Biochemist: The target is a KTSC domain-containing protein from Loccivirinae: MVAIGERWKFDSAQVDFTIVSLDEEWAYYRMNWNEVQRQSWLNNPVTEYYIDGYGGSYAKTRYHDPDQICKVRLSSFENGNVVRSE

The starting nanobody, numbered sequentially along its chain, is: QVQLVETGGGLVQAGGSLRLSCATSGFTFSRYVGGWYRQAPGKERELVASISTGGRTEYADSVKGRFTISRDNAKNTISLEMNSLKPDDTAVYYCNIHPEENPYLSNWGQGTQVTVSS

Folding the sequences together gives this model.
Amino acid sequence: MVAIGERWKFDSAQVDFTIVSLDEEWAYYRMNWNEVQRQSWLNNPVTEYYIDGYGGSYAKTRYHDPDQICKVRLSSFENGNVVRSE
Amino acid sequence: QVQLVETGGGLVQAGGSLRLSCATSGFTFSRYVGGWYRQAPGKERELVASISTGGRTEYADSVKGRFTISRDNAKNTISLEMNSLKPDDTAVYYCNIHPEENPYLSNWGQGTQVTVSS
């Protein structure tokens, strides 16, 4: 069972995250970026790539909020997509 | 030990075909969105095709009907079949994966060159 305050990570990543809330389908979390990573997000915009509903390809450049609340499906904790961090 | 390795690039005549392959390892591949991107000299990198965890595909207009993205969860691969190639398709092609829920946790391959001569 996943619980608030636990630390988990995607198995593709080195950085972990902390669970801040849950509902019936989702775990909500905040990434535990270290200070170097945090400053990188604050100082360097990220390019996001899209294909719209009509097949158009475009990009937007924006700053990523390193403190934003993210979400992941609870099923990802059952299938190994996310794993305990320590 | 997350790895993404592209193969299949090369030089081809206009009208020809190539098949790119991205071999992945070190993570639970079936839970990740896959994509192919390209970047030509002096241009911005662009998304060419994407494939969801459930296999739903999307394509840029410039390649629709000519390119096909596919995934093989048993072999942990993402492929891009490119047909009717045009000189404008010349670029370095990159594969990418990210969690469905968090596109900021991307992993990228090193890229493979595709050159289409007229």
């Amino acid at each position: 069972m996943v619980a608030i305050g636990e630390r988990w990570k995607f198995d593709s990543a080195q950085v972990d995250f902390t669970i801040v809330s849950l509902d019936e389908e989702w775990a909500y979390y905040r990434m535990n970026w270290n200070e170097v990573q945090r400053q990188s997000w604050l100082n360097n915009p990220v390019t996001e790539y899209y294909i719209d509903g009509y097949g158009g390809s475009y990009a937007k450049t924006r700053y990523h909020d390193p403190d934003q609340i993210c979400k992941v499906r609870l099923s990802s904790f059952e299938n190994g997509n996310v794993v305990r961090s320590e | 030990q997350v790895q993404l390795v592209e193969t299949g690039g090369g030089l081809v005549q206009a009208g020809g075909s190539l098949r790119l392959s991205c071999a992945t390892s070190g993570f639970t591949f079936s839970r990740y969105v896959g994509g192919w991107y390209r970047q030509a000299p002096g241009k911005e990198r662009e998304l060419v095709a994407s494939i969801s965890t459930g296999g739903r595909t999307e394509y840029a207009d410039s390649v629709k009907g000519r390119f096909t993205i596919s995934r093989d969860n048993a072999k942990n691969t993402i492929s891009l079949e490119m047909n009717s190639l045009k000189p404008d398709d010349t670029a370095v092609y990159y594969c990418n994966i990210h969690p469905e829920e968090n596109p900021y946790l991307s992993n990228w391959g090193q890229g493979t060159q595709v050159t289409v001569s007229s």

Structural biologist: Every structure and binding outcome here is computed rather than measured.

Biochemist: Would Glu58Tyr with Tyr59Asn be a step backward for this binder?

Structural biologist: Yes, predicted binding worsens sharply. In CDR2, Glu58 rests against target Ile51, while Tyr59 grazes target Ile51 and Gly55. The variant cannot be placed reliably, so its contacts are unknown. The starting sequence remains the template, our best design so far.

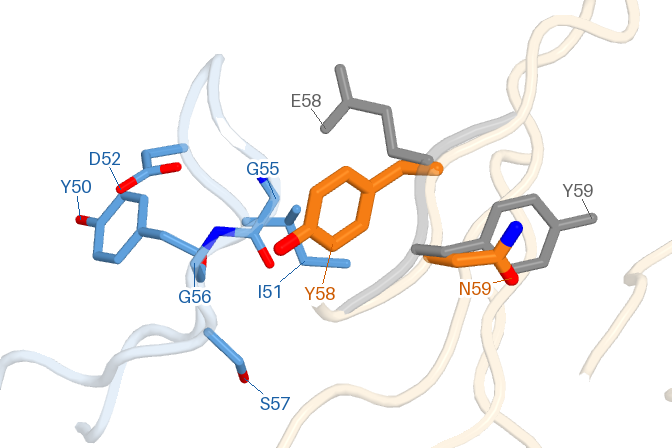
Glu58Tyr and Tyr59Asn overlaid on the template's pose near target Ile51 and Gly55, with old side chains gray, new ones orange and target residues blue. Dashes in these pictures mark polar contacts in a single prediction; a bond that most other predictions lack is treated as absent in the text.

Biochemist: Suppose Tyr32Trp, Tyr104Leu and Leu105Val were introduced. What would happen to binding?

Structural biologist: It would probably weaken greatly, so the template stays. CDR1's Tyr32 hydrogen-bonds to target Asp11, Ser12 and Asn81. In CDR3, Tyr104 bonds to target Glu48 and Arg62, and Leu105 touches target Phe10 and Met31. No dependable pose emerges, but leucine cannot reproduce tyrosine's side-chain hydrogen bonds, which may contribute.

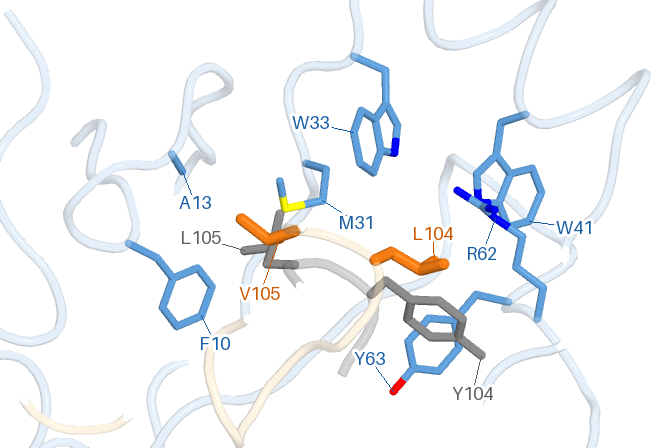
Tyr104Leu and Leu105Val beside target Phe10, Met31 and Arg62.

Biochemist: With Arg31Lys, Ile97Tyr and Leu105Ile, would the complex be more or less stable?

Structural biologist: Far less stable, by prediction, and none is kept. CDR1's Arg31 lies against target Asn79 and Asn81, and CDR3's Ile97 skims target Ser12. The new arrangement is uncertain; tyrosine might crowd the loop's base, or isoleucine's branching might fit target Phe10 and Met31 poorly.

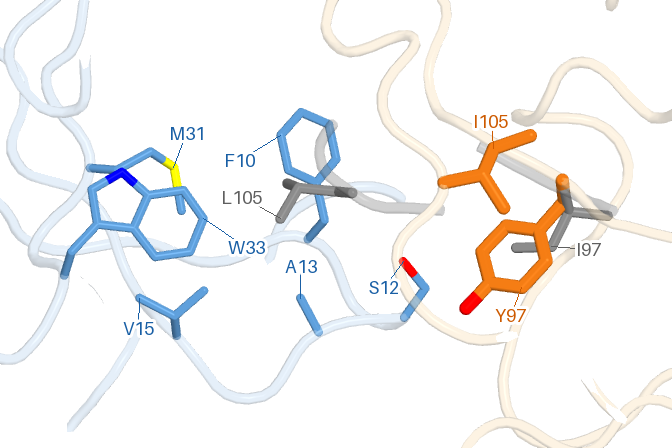
Leu105Ile and Ile97Tyr overlaid near target Phe10, Ser12 and Met31.

Biochemist: Should Glu58Asp and Pro99Ile go into affinity maturation?

Structural biologist: No, together they severely undermine predicted binding. Aspartate shortens the side chain meeting target Ile51, while isoleucine replaces a CDR3 proline resting on target Phe10. Losing proline's rigid ring could loosen the loop, though there is no trustworthy pose to confirm that.

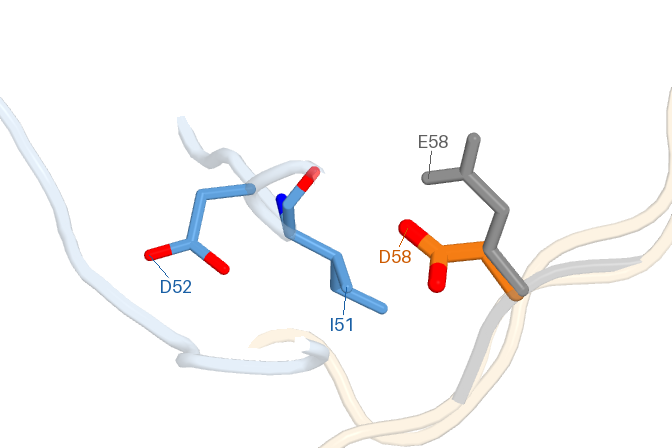
Glu58Asp overlaid near target Ile51 and Asp52.

Biochemist: Should I expect Tyr32Met and Asn107Ile to leave binding intact, or change it?

Structural biologist: Expect a large change for the worse, so both are dropped. Tyr32 and CDR3's Asn107 each hydrogen-bond to the backbone of target Ser12. The replacements' contacts are unresolved, but neither side chain can donate a hydrogen bond, a plausible cost on this polar loop.

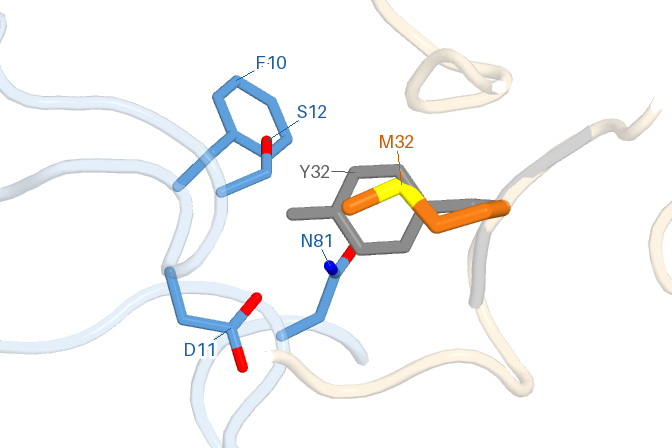
Tyr32Met overlaid near target Asp11, Ser12 and Asn81.

Biochemist: Would Tyr32Asn, Tyr104Lys and Asn107Ile be a step backward?

Structural biologist: Yes, a big one in the predictions, and the template stands. Both partners of the target's Ser12 backbone change again. Tyr104 also nestles against target Val46, Glu48 and His64; lysine could complement the acid but lacks a broad ring. Without a credible pose, that explanation is tentative.

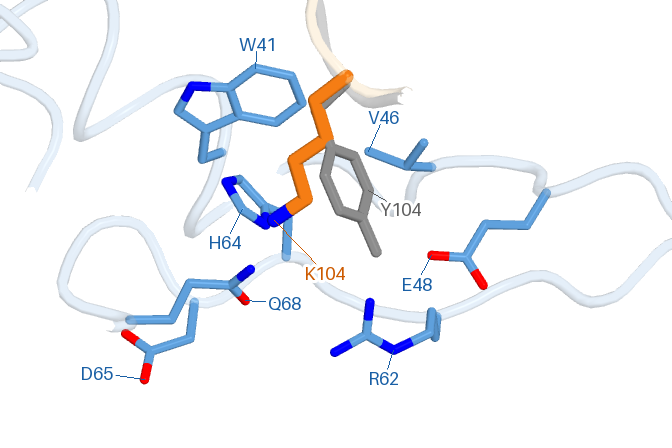
Tyr104Lys overlaid near target Val46, Glu48 and His64.

Biochemist: Suppose Phe27Tyr, Pro99Gly and Tyr104Gln went in. What would happen?

Structural biologist: Modelled binding falls steeply, so none carries forward. CDR1's Phe27 leans on target Asp11 and Ser12, and tyrosine adds a hydroxyl there. Glycine and glutamine remove the rings meeting target Phe10 and His64, respectively. The variant's placement is unclear, but a floppier CDR3 with less packing surface could be responsible.

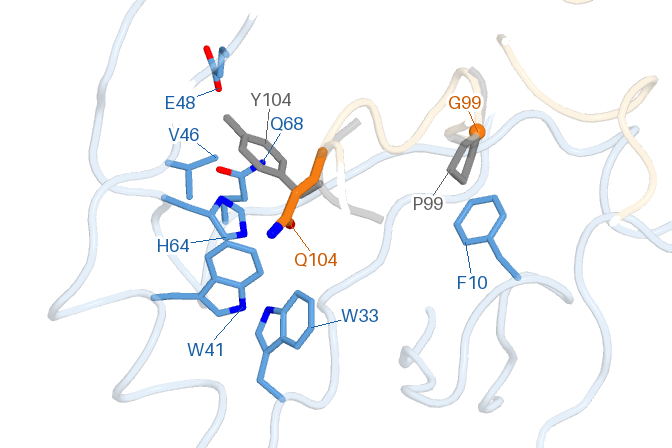
Tyr104Gln and Pro99Gly overlaid near target Phe10, Glu48 and His64.

Biochemist: Would Thr28Asn with Arg31Gln make the complex more or less stable?

Structural biologist: Much less stable, as computed, leaving the template unchanged. CDR1's Thr28 hydrogen-bonds to target Asp11 through both backbone and side chain, and to the backbone of target Gly80. Arg31 covers target Asn79 and Asn81. The new contacts cannot be assigned, but both replacements are polar, suggesting polarity alone is insufficient.

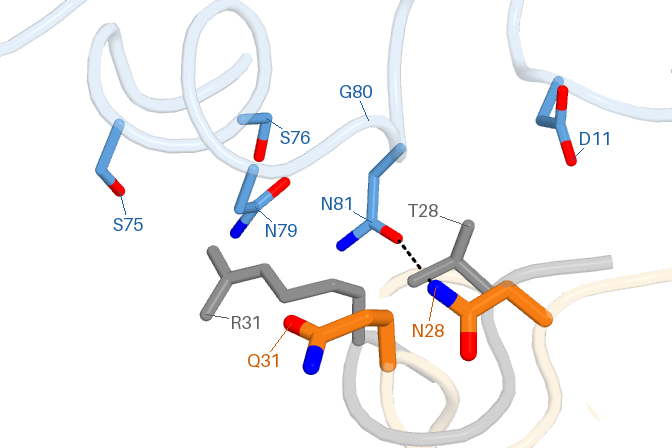
Thr28Asn and Arg31Gln beside target Asp11, Gly80 and Asn81.

Biochemist: Do Phe27Leu, Ile97Tyr and Leu105Ser belong in affinity maturation?

Structural biologist: No, this set is predicted to bind far worse. Phe27 and Ile97 both border target Ser12, while Leu105 meets the greasy side chains of target Phe10 and Met31. Small, polar serine would probably cover those poorly, although no convincing pose emerges and the substitutions cannot be judged separately.

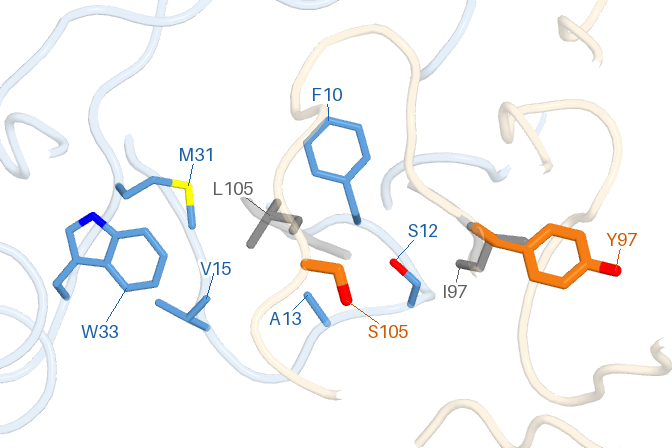
Leu105Ser and Ile97Tyr overlaid near target Phe10, Ser12 and Met31.

Biochemist: Would Phe27Asp, Tyr59Arg and Pro99Ile leave binding intact, or change it?

Structural biologist: They change predicted binding greatly for the worse and are discarded. Aspartate would put a negative charge where Phe27 meets target Asp11, possibly causing repulsion. Tyr59's light touch on target Ile51 and Pro99's fit against target Phe10 are also at stake; the resulting geometry is undetermined.

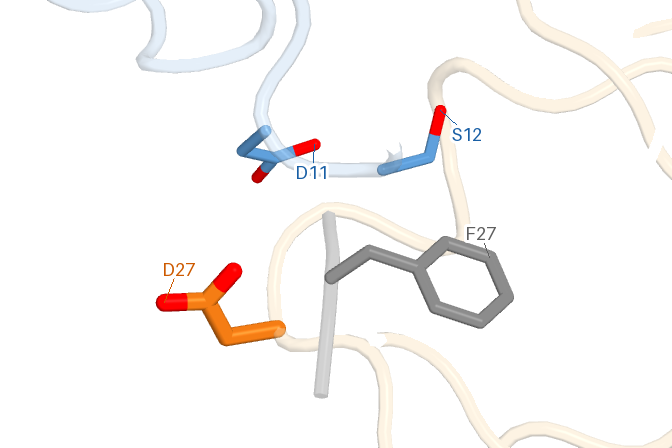
Phe27Asp overlaid near target Asp11 and Ser12.

Biochemist: Would Thr28Phe with Pro99Arg set the binder back?

Structural biologist: Yes, modelled binding is far weaker, so we keep the template. Phenylalanine lacks Thr28's hydroxyl for bonding to target Asp11, and arginine brings a long, charged chain where Pro99 meets target Phe10. Either could hurt, but the variant has no reliable placement to inspect.

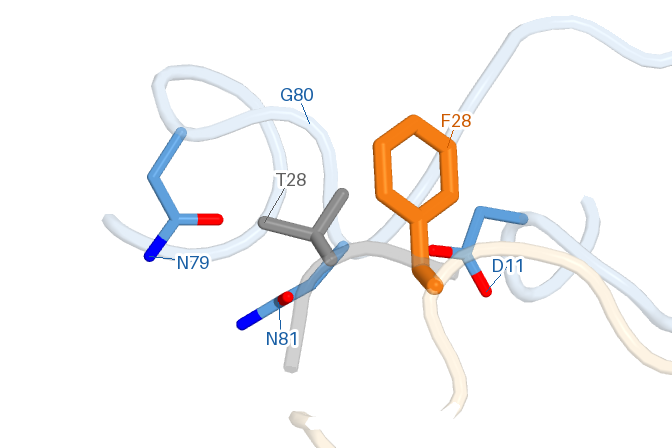
Thr28Phe beside target Asp11 and Gly80.

Biochemist: Suppose Arg31Leu, Tyr32His and Glu58Asp were introduced. How would binding respond?

Structural biologist: It is predicted to improve, and this becomes the template. Leu31 keeps contact with target Asn81 but loses Asn79. His32 still touches and hydrogen-bonds to target Ser12, giving up tyrosine's other bonds, and Asp58 stays against target Ile51. Elsewhere, binder Glu101 gains packing with target Phe10 and a hydrogen bond to target Asn81, while binder Leu105 reaches target Ala13.

Perhaps the smaller CDR1 side chains let CDR3 settle closer, though no single substitution can take credit. Histidine combines a compact ring with hydrogen bonding, unlike the earlier tryptophan, methionine and asparagine. Since Glu58Asp is tolerated here, Pro99Ile looks the likelier culprit in their shared round.

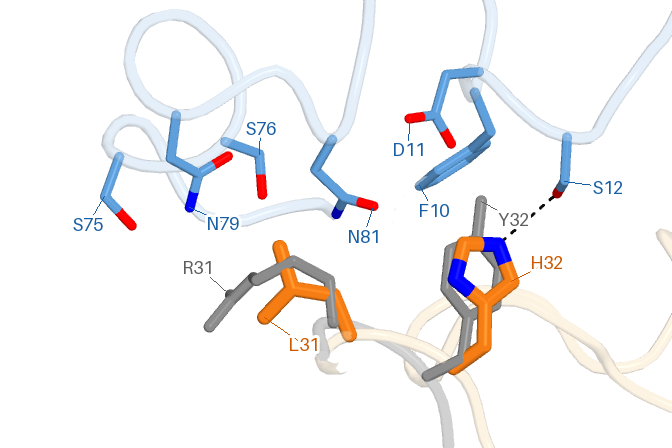
Tyr32His and Arg31Leu beside target Ser12, Asn79 and Asn81.

Biochemist: If Ser50Leu and Asp58Phe went in, would the complex be more or less stable?

Structural biologist: More stable, the predictions say, so both join the template. In CDR2, Ser50 has no consistent target contact, whereas Leu50 sits against target Tyr49 and Ile51. Phe58 only brushes that isoleucine, less contact than aspartate makes, and binder Arg56 gains contact with target Gly55. Covering the hydrophobic patch with leucine is a plausible explanation, though the two substitutions are not separated.

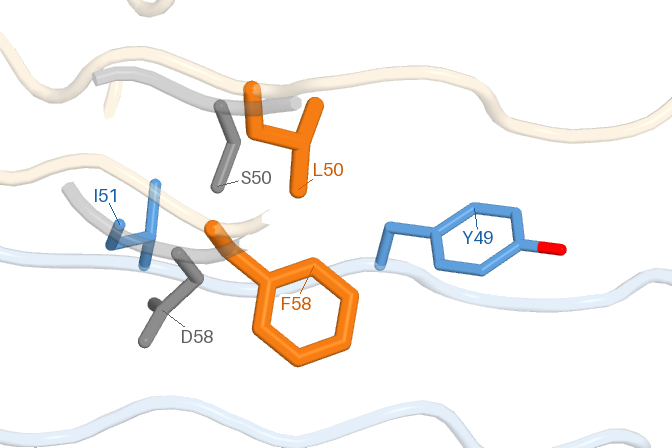
Ser50Leu and Asp58Phe beside target Tyr49 and Ile51.

Biochemist: Should Leu31Phe, Leu50Gln and Ser52Thr go into affinity maturation?

Structural biologist: They are optional; predicted binding is about the same, so the template stays. Phe31 extends leucine's contact with target Asn81 to Asn79 and Gly80. Gln50 loses target Ile51 and only grazes Tyr49, while CDR2's Thr52 keeps serine's contact with target Ile51 but loses Asp52. Gains in one loop may offset losses in the other.

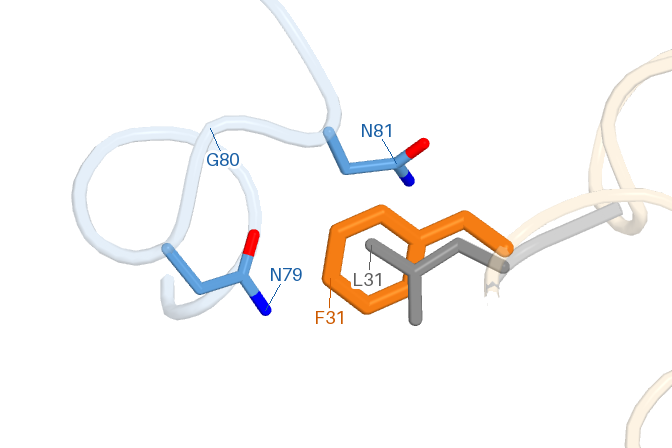
Leu31Phe beside target Asn79, Gly80 and Asn81.

Biochemist: Should I expect Leu50Tyr, Thr57Met and Asn102Glu to preserve binding, or change it?

Structural biologist: Expect it to become far worse; none is retained. Tyrosine might crowd Leu50's place against target Tyr49 and Ile51, where CDR2's Thr57 also skims the isoleucine. CDR3's Asn102 touches target Phe10 and hydrogen-bonds to target Tyr29, an aromatic setting that may disfavor glutamate's charge. Neither idea has a dependable pose behind it.

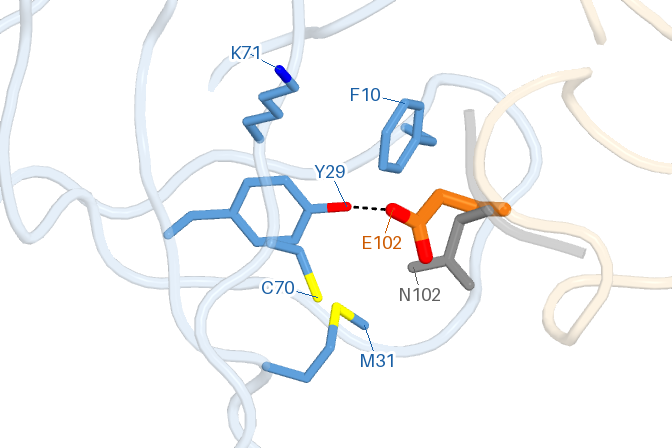
Asn102Glu beside target Phe10 and Tyr29.

Biochemist: Would Val33Leu, Asn102Tyr and Tyr104Met be a step backward?

Structural biologist: Yes, computed binding drops heavily, and the template holds. Larger residues replace CDR1's Val33 against target Ile51 and Asn102 against target Phe10 and Tyr29. Methionine removes Tyr104's ring, which in this template also meets target Trp41, and its hydroxyl for bonding to target Glu48. Crowding or lost bonds could contribute, but the new contacts are unresolved.

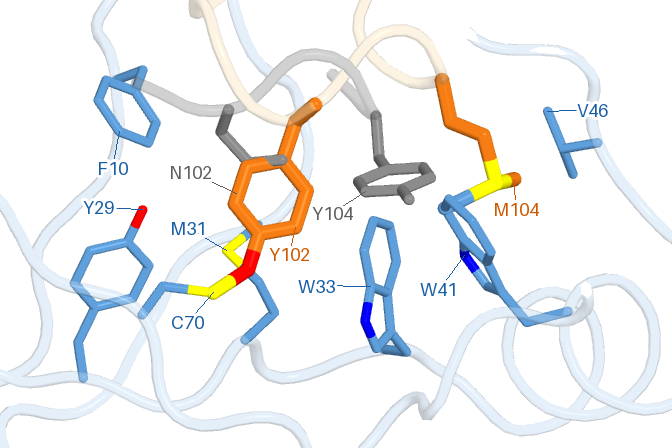
Tyr104Met and Asn102Tyr beside target Phe10, Tyr29 and Trp41.

Biochemist: Which design comes out best overall?

Structural biologist: The one carrying Arg31Leu, Tyr32His, Ser50Leu and Glu58Phe relative to the start. Its predicted binding is far better than the original's, with moderate confidence in the interface. Its sequence is: QVQLVETGGGLVQAGGSLRLSCATSGFTFSLHVGGWYRQAPGKERELVALISTGGRTFYADSVKGRFTISRDNAKNTISLEMNSLKPDDTAVYYCNIHPEENPYLSNWGQGTQVTVSS

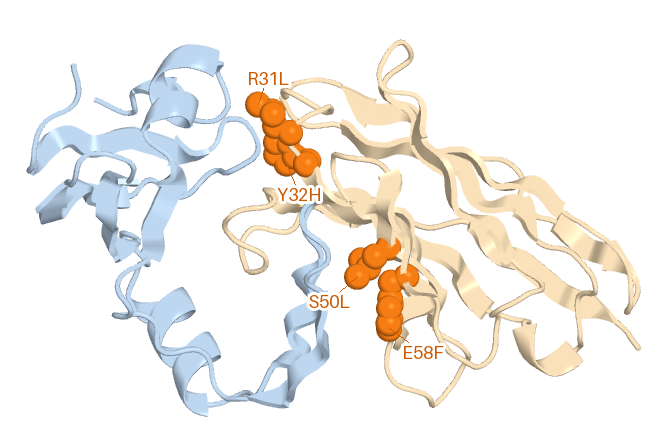
The final complex, with the target pale blue, the binder pale orange and side chains that differ from the start as orange spheres.

Biochemist: What does this target want from a binder?

Structural biologist: The predictions favor compact hydrogen-bonding residues, binder Thr28 and His32, at the target's Asp11 and Ser12 loop, supported by binder Phe27 and Asn107. Target Tyr49 and Ile51 suit hydrophobic cover from binder Val33 and Leu50 and framework Tyr37 and Leu47. Binder positions 31, 50 and 58 allow some variety, depending on their companions.

In CDR3, they favor nonpolar Pro99 and Leu105 around target Phe10, Glu101 bonding to target Asn81, Asn102 bonding to target Tyr29, and Tyr104 offering both ring and hydroxyl near target Glu48. Every round replacing binder Phe27, Thr28, Pro99, Asn102, Tyr104, Leu105 or Asn107 fares far worse, although always alongside other substitutions. The predictions therefore favor keeping those residues, and avoiding new charges beside target Phe10 or an acid facing target Asp11.